Researcher: A lysine on one strand of our target, a bacterial 1,4-alpha-glucan branching enzyme, meets acidic, polar and aromatic side chains of a nanobody.

The target sequence is MAEGKTTVDHDAIRKWVESRGGSPSRVKGTGGKSDAGLLRVDFGPAEEGLEKISWTEFFETFERNKLAFLYQDEDDSRFNKLIRRDGK

The starting nanobody is QLQLVESGGGLVQAGGSLRLSCTASGSAYDMGWFRQGPGKEREFVASIDYSNGRTYYVDSVKGRFTISRDNAKNTLYLQMNSLKSEDTAVYYCAATSGPYSNIFDHWGKGTRVTVSS

Predicted structure:
């Protein structure tokens, strides 16, 4: 059954996203030299305003901001959000 | 900045109902409810997307809880029906702070729900 799960494991996140056809992204117009911007996962062409980034860029920003990945482990669920590791 | 204030918690008998509210003091985008039961880590309960109104629920509350939002009142609701003792927890409201942010980084102080048998 679907349970809300949280992980910081990069490999688990990559596998979950890619197995559902997703790719790492950022919101267009965000990001700079030291930060990839507002992180997102993009599952299809209907996601206007996103641009693809590498998993390397994604996880560098993910770690810098001490984020965790909230997701549902249902077969078809694409629900995901980011939260801070310290609950703040 | 954005502040979230929950209300509506209390003591209720199993099988009963409660409605939680969360009023936002500024622009809140995606919003959700989390809960922390005794001796447990905080867990996701439900969320509602700002842009399309899509809702998501943890499986243990599907069919019993309903998340909704009144944009005019800047208020998030959680209607909790058929309450069980395992629903006992402090319930926290959470929000993202921008139209494109995917981070729940604003949190209320929580409202306590106790379900007695």
């Amino acid at each position: 059954m679907a349970e809300g799960k949280t992980t910081v494991d990069h490999d688990a996140i990559r596998k979950w996203v890619e197995s559902r056809g997703g790719s790492p992204s950022r919101v267009k117009g965000t990001g700079g030299k030291s930060d990839a911007g507002l992180l997102r996962v993009d599952f299809g062409p209907a996601e206007e305003g996103l641009e693809k980034i590498s998993w390397t860029e994604f996880f560098e920003t993910f770690e810098r901001n001490k984020l965790a990945f909230l997701y549902q482990d249902e077969d078809d669920s694409r629900f995901n959000k980011l939260i801070r590791r310290d609950g703040k | 900045q954005l502040q979230l204030v929950e209300s509506g918690g209390g003591l209720v008998q199993a099988g009963g109902s409660l409605r939680l509210s969360c009023t936002a003091s500024g622009s809140a985008y995606d919003m959700g409810w989390f809960r922390q039961g005794p001796g447990k880590e905080r867990e996701f309960v439900a969320s509602i997307d700002y842009s399309n109104g899509r809702t998501y629920y943890v499986d243990s509350v599907k069919g019993r809880f309903t998340i909704s939002r009144d944009n005019a009142k800047n208020t998030l609701y959680l209607q909790m029906n058929s309450l069980k003792s395992e629903d006992t927890a402090v319930y926290y409201c959470a929000a993202t702070s921008g139209p494109y942010s995917n981070i729940f980084d604003h949190w209320g102080k929580g409202t306590r729900v106790t379900v007695s048998s």

How do we judge edits to it?

Modeller: Every structure and effect on binding here comes from computation rather than experiment. Each round is compared with the template, the best design so far. Numbering runs sequentially along each chain, without an antibody scheme, and that target lysine is Lys81.

Researcher: What does Ser101→Glu do in the binder?

Modeller: It ranks worse. The serine, in the nanobody's third binding loop, has no steady contact with the target. The glutamate variant cannot be placed confidently, so the contacts don't explain the loss.

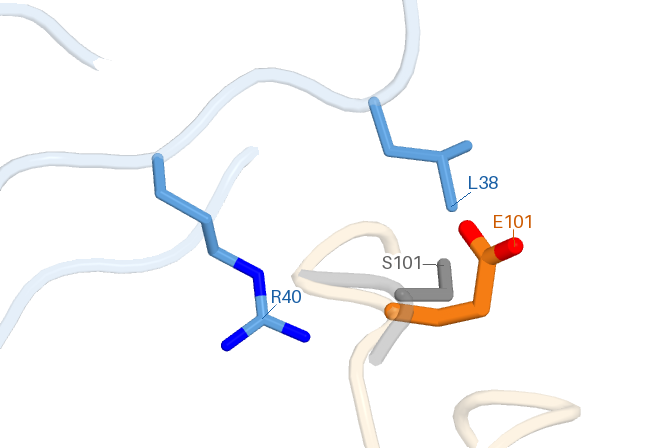
Ser101→Glu, with the old side chain gray, the new one orange, and target Leu38 and Arg40 blue. Only one of the repeated predictions is pictured each time, with dashes for its possible hydrogen bonds; only those that persist from model to model count as bonds in the text.

Researcher: And its neighbour, Asn102→Glu?

Modeller: Predicted affinity falls. The asparagine lies against target Arg40 and Lys81, hydrogen-bonds to Asn80, and pairs its backbone with that of Leu82. Glutamate yields no reliable pose. Its charge looks suitable, but a longer side chain without an amide donor may fit these strands poorly.

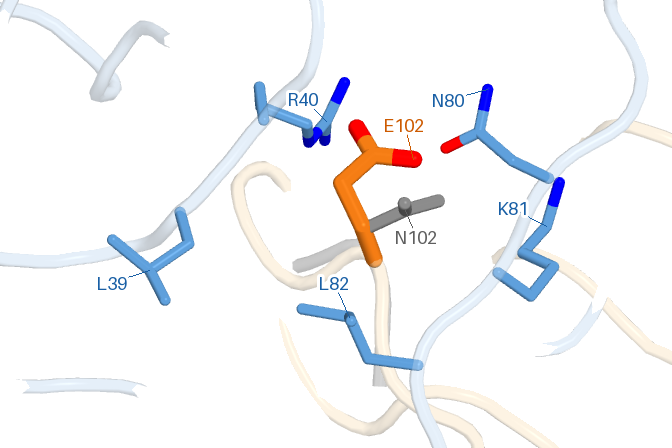
Asn102→Glu laid onto the template's pose, with target Arg40, Asn80, Lys81 and Leu82.

Researcher: How about Tyr56→Gly?

Modeller: That is predicted to destabilize the complex. The tyrosine rests on Phe79 in a target loop. The variant's placement is uncertain, but glycine has no side chain to replace that aromatic contact.

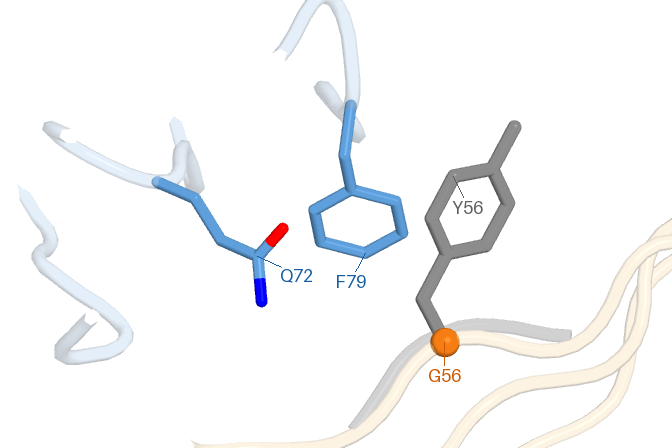
Tyr56→Gly laid onto the template's pose, with target Gln72 and Phe79.

Researcher: What if Ser97→Gly and Tyr100→Glu come together?

Modeller: The pair ranks better and becomes the template. Position 97 has no steady target contact before or after. Glu100 keeps the tyrosine's contact with target Val27 but loses its backbone hydrogen bond to Arg40. Elsewhere, binder Asp105 gains packing and a salt bridge with target Arg84. That may contribute, though neither edit can be credited alone.

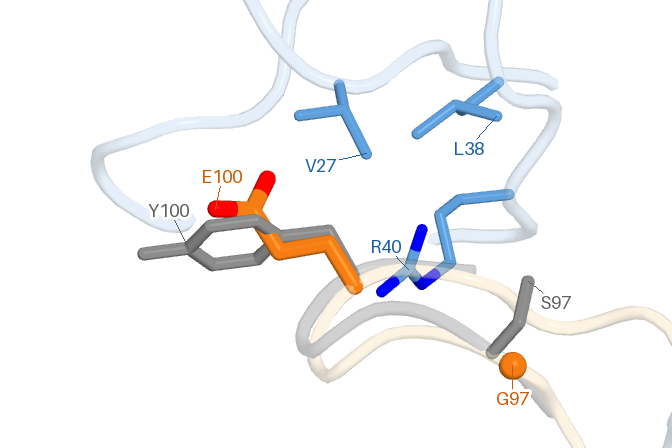
Tyr100→Glu and Ser97→Gly, with target Val27, Leu38 and Arg40.

Researcher: How does Ser47→Trp fare?

Modeller: It ranks far worse. The serine only grazes target Phe79, and the tryptophan variant has no dependable pose. There may be too little room here for such a large ring system.

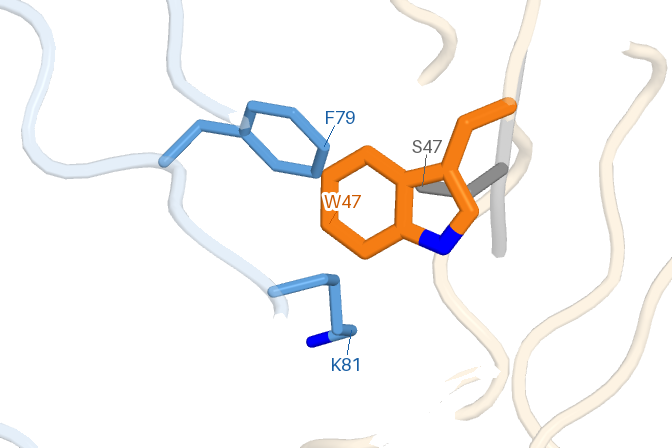
Ser47→Trp, with target Phe79 and Lys81.

Researcher: And Asp49→Glu with Glu100→Tyr?

Modeller: Predicted affinity is about unchanged, so the template stays. The longer acid at 49 loses the salt bridge to target Lys81. Tyr100 still touches target Val27, while binder Asp105 stops packing against target Arg84. The edits could each matter little or offset one another.

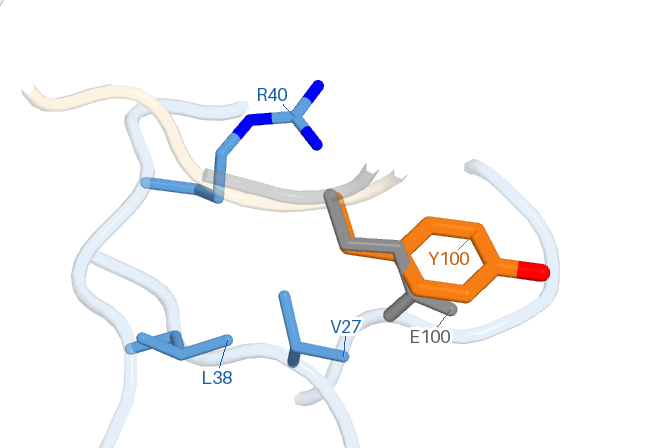
Glu100→Tyr, with target Val27, Leu38 and Arg40.

Researcher: What happens with Asn102→Val?

Modeller: Predicted affinity falls sharply. In this template the asparagine nestles against target Arg40 and Lys81 and shares a backbone hydrogen bond with Leu82. With valine, the binder's position is unclear. A branched, nonpolar side chain probably suits this polar patch badly.

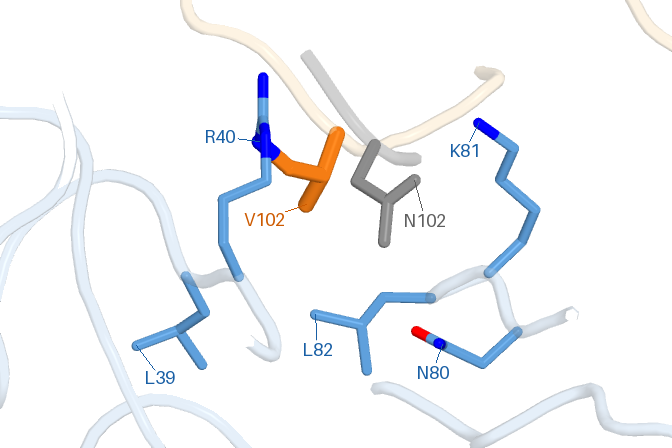
Asn102→Val, with target Arg40, Asn80, Lys81 and Leu82.

Researcher: What about reversing the charge with Glu100→Arg?

Modeller: This is expected to enhance affinity, and it is carried forward. Arginine keeps the contact with target Val27 and adds a hydrogen bond to the backbone of target Glu48. Its long stem and donor-rich tip plausibly let it span from the strand to that loop. The gain comes even though binder Asp105 no longer packs against target Arg84.

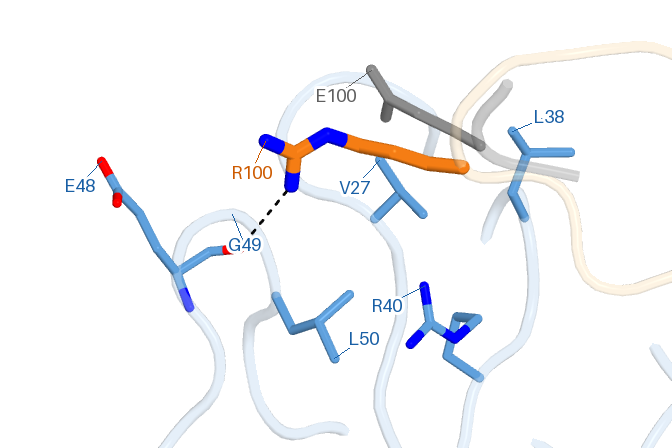
Glu100→Arg, with target Val27, Arg40, Glu48 and Gly49.

Researcher: Where does Tyr56→Ile land?

Modeller: It ranks far worse. Isoleucine still touches target Phe79, as the tyrosine does, and also reaches Gln72, so lost partners don't explain the result. Taken with the glycine variant, it suggests that Phe79 prefers a broad, flat ring opposite it.

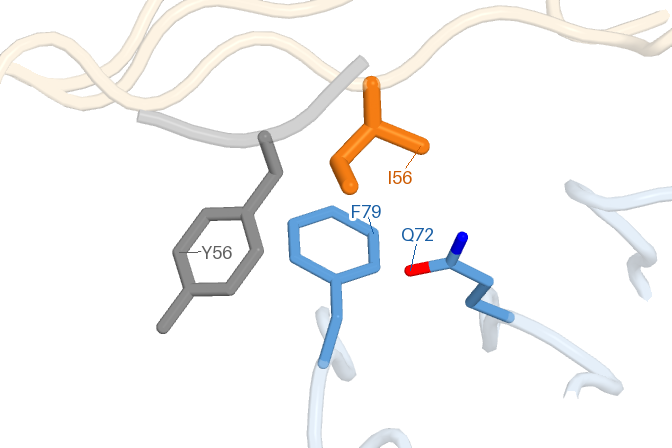
Tyr56→Ile, with target Gln72 and Phe79.

Researcher: And Ile103→Pro?

Modeller: That is predicted to destabilize the complex severely. The isoleucine sits among target Leu67, Leu82 and Arg84, while the proline variant has no trustworthy placement. In the template, both flanking binder residues hydrogen-bond to the backbone of target Leu82, and proline's rigid ring may distort that pairing.

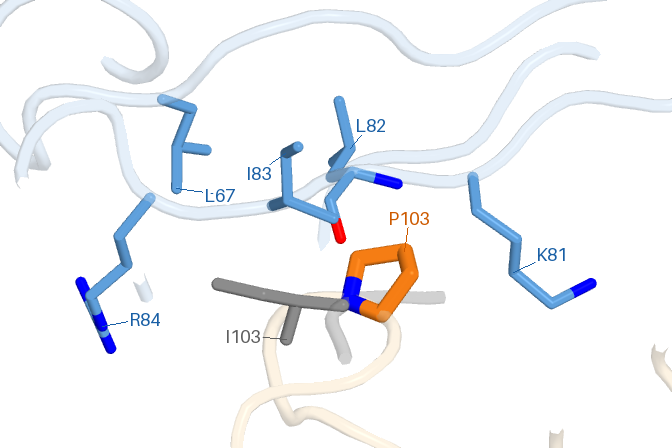
Ile103→Pro laid onto the template's pose, with target Leu67, Leu82 and Arg84.

Researcher: What does Arg100→Phe do?

Modeller: It is expected to reduce affinity. Phenylalanine stays against target Val27, and its backbone forms a hydrogen bond to target Arg40, but the bond to the Glu48 backbone goes. A nonpolar ring has no donor to offer that loop, which may account for the drop.

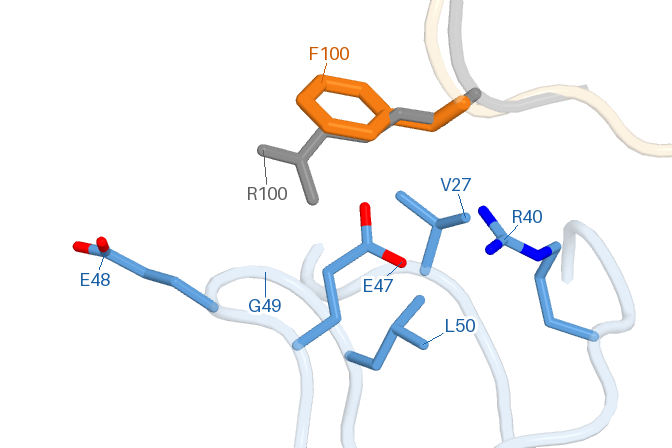
Arg100→Phe, with target Val27, Arg40, Glu48 and Gly49.

Researcher: And Arg100→Ile at the same position?

Modeller: Predicted affinity falls steeply. Like phenylalanine, isoleucine keeps target Val27 and trades the Glu48 bond for a backbone bond to Arg40. In addition, binder Ser47 settles onto target Phe79, and binder Ile103 leaves target Leu67. The short, branched side chain may shift how the loop sits, which could explain the larger loss.

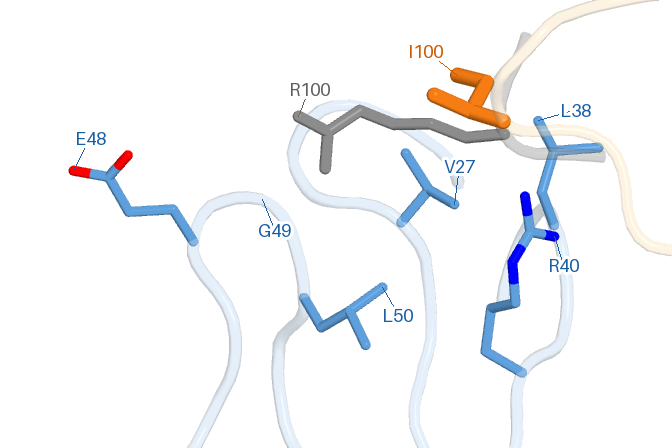
Arg100→Ile, with target Val27, Arg40, Glu48 and Gly49.

Researcher: How about Ile103→Leu?

Modeller: Predicted affinity rises, and this becomes the template. Leucine keeps target Leu82 and exchanges Leu67 and Arg84 for Ile83. Binder Arg100 also comes to rest on target Gly49. Meanwhile, binder Asp30 stops packing against target Lys81, and binder Lys62 loses its salt bridge to target Glu74. Leucine branches one carbon farther from the backbone than isoleucine, which may fit this hydrophobic stretch of strand more comfortably.

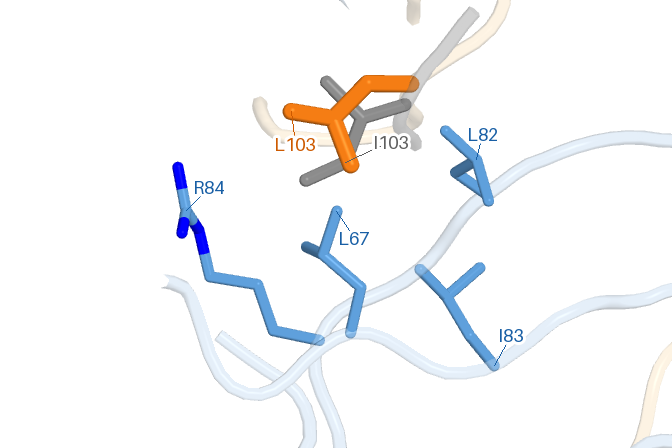
Ile103→Leu, with target Leu67, Leu82, Ile83 and Arg84.

Researcher: What about Asn102→Tyr together with Phe104→Ala?

Modeller: The pair ranks far worse. In the template, Asn102 contacts target Arg40, Asn80 and Lys81, Phe104 covers target Lys81 and Ile83, and both pair with the backbone of Leu82. No convincing pose emerges for the variant. Tyrosine could crowd one spot while alanine leaves a gap at the other, but their effects can't be separated.

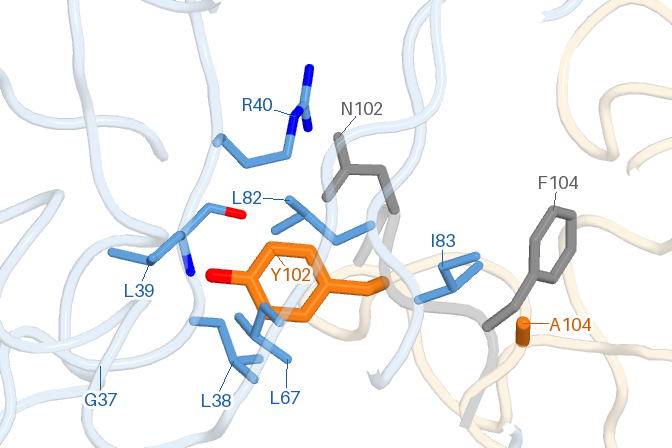
Asn102→Tyr and Phe104→Ala laid onto the template's pose, with target Leu39, Arg40, Leu82 and Ile83.

Researcher: And Phe104→Asp on its own?

Modeller: It is expected to reduce affinity greatly. The ring that lies on target Lys81 and Ile83 is gone, and the variant cannot be positioned reliably. An acid near a lysine might seem attractive, but this spot probably needs nonpolar cover for Ile83 and the lysine's hydrocarbon stem.

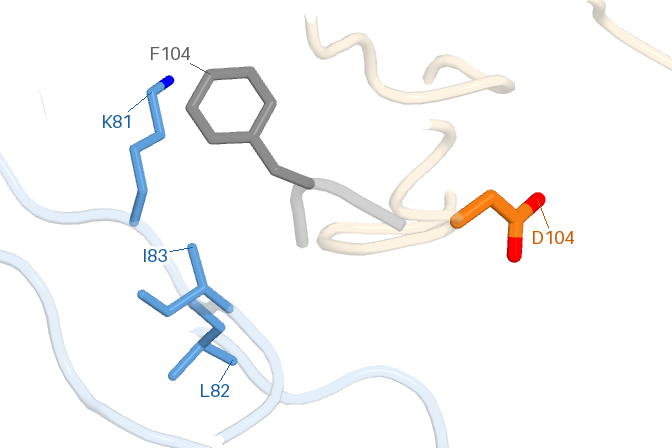
Phe104→Asp, with target Lys81, Leu82 and Ile83.

Researcher: How does Asp49→Trp fare?

Modeller: It is predicted to destabilize the complex strongly. The salt bridge to target Lys81 gives way to packing on Phe79. Binder Asp30 and Asn102 gain contacts with target Lys81, and binder Ser47 with Phe79, while binder Arg100 leaves target Gly49. The variant carrying Glu49 also loses that salt bridge yet ranks about level, so tryptophan's bulk or the missing negative charge may matter more than the bridge itself.

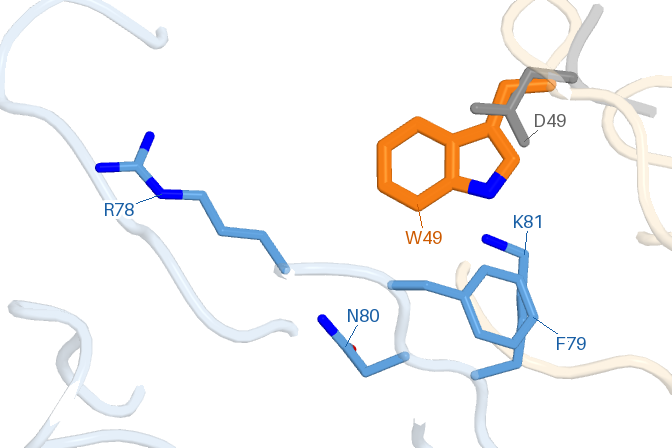
Asp49→Trp, with target Arg78, Phe79, Asn80 and Lys81.

Researcher: Which design ranks highest overall?

Modeller: The one that differs from the start by Ser97→Gly, Tyr100→Arg and Ile103→Leu. It ranks far better than the starting nanobody, and its interface is predicted with moderate confidence.

Its sequence is QLQLVESGGGLVQAGGSLRLSCTASGSAYDMGWFRQGPGKEREFVASIDYSNGRTYYVDSVKGRFTISRDNAKNTLYLQMNSLKSEDTAVYYCAATGGPRSNLFDHWGKGTRVTVSS

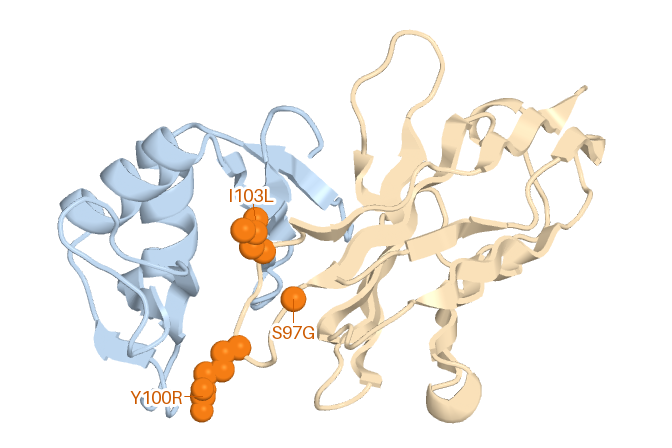
The whole final complex, with the target pale blue, the binder pale orange, and the side chains that differ from the start as orange spheres.

Researcher: So what does this target want from a binder?

Modeller: The predictions favor a loop that pairs its backbone with target Leu82, carrying a compact amide at 102, leucine at 103 and an aromatic ring at 104. At 100 they favor arginine, which reaches from target Val27 to the loop holding Glu48 and Gly49. In the top design it touches Gly49 and its backbone bonds to target Arg40, without the Glu48 bond, so reach and charge may count for more than any one hydrogen bond. Glycine at 97 is retained, though it is never tested alone.

Around that loop, the favored design sets Asp30 and Asp49 against target Lys81, and Tyr56 against target Phe79. Binder Phe34 and Phe44 cover target Leu70, and binder Arg42 and Trp107 hold the target's tail at Gly87 and Lys88, but no edit probes those four positions.

The predictions disfavor tryptophan at 47 or 49, losing the ring at 56, purely nonpolar replacements for Arg100, replacing Asn102, and proline at 103. They also disfavor acids at 101, 102 and 104, despite the positive target residues nearby.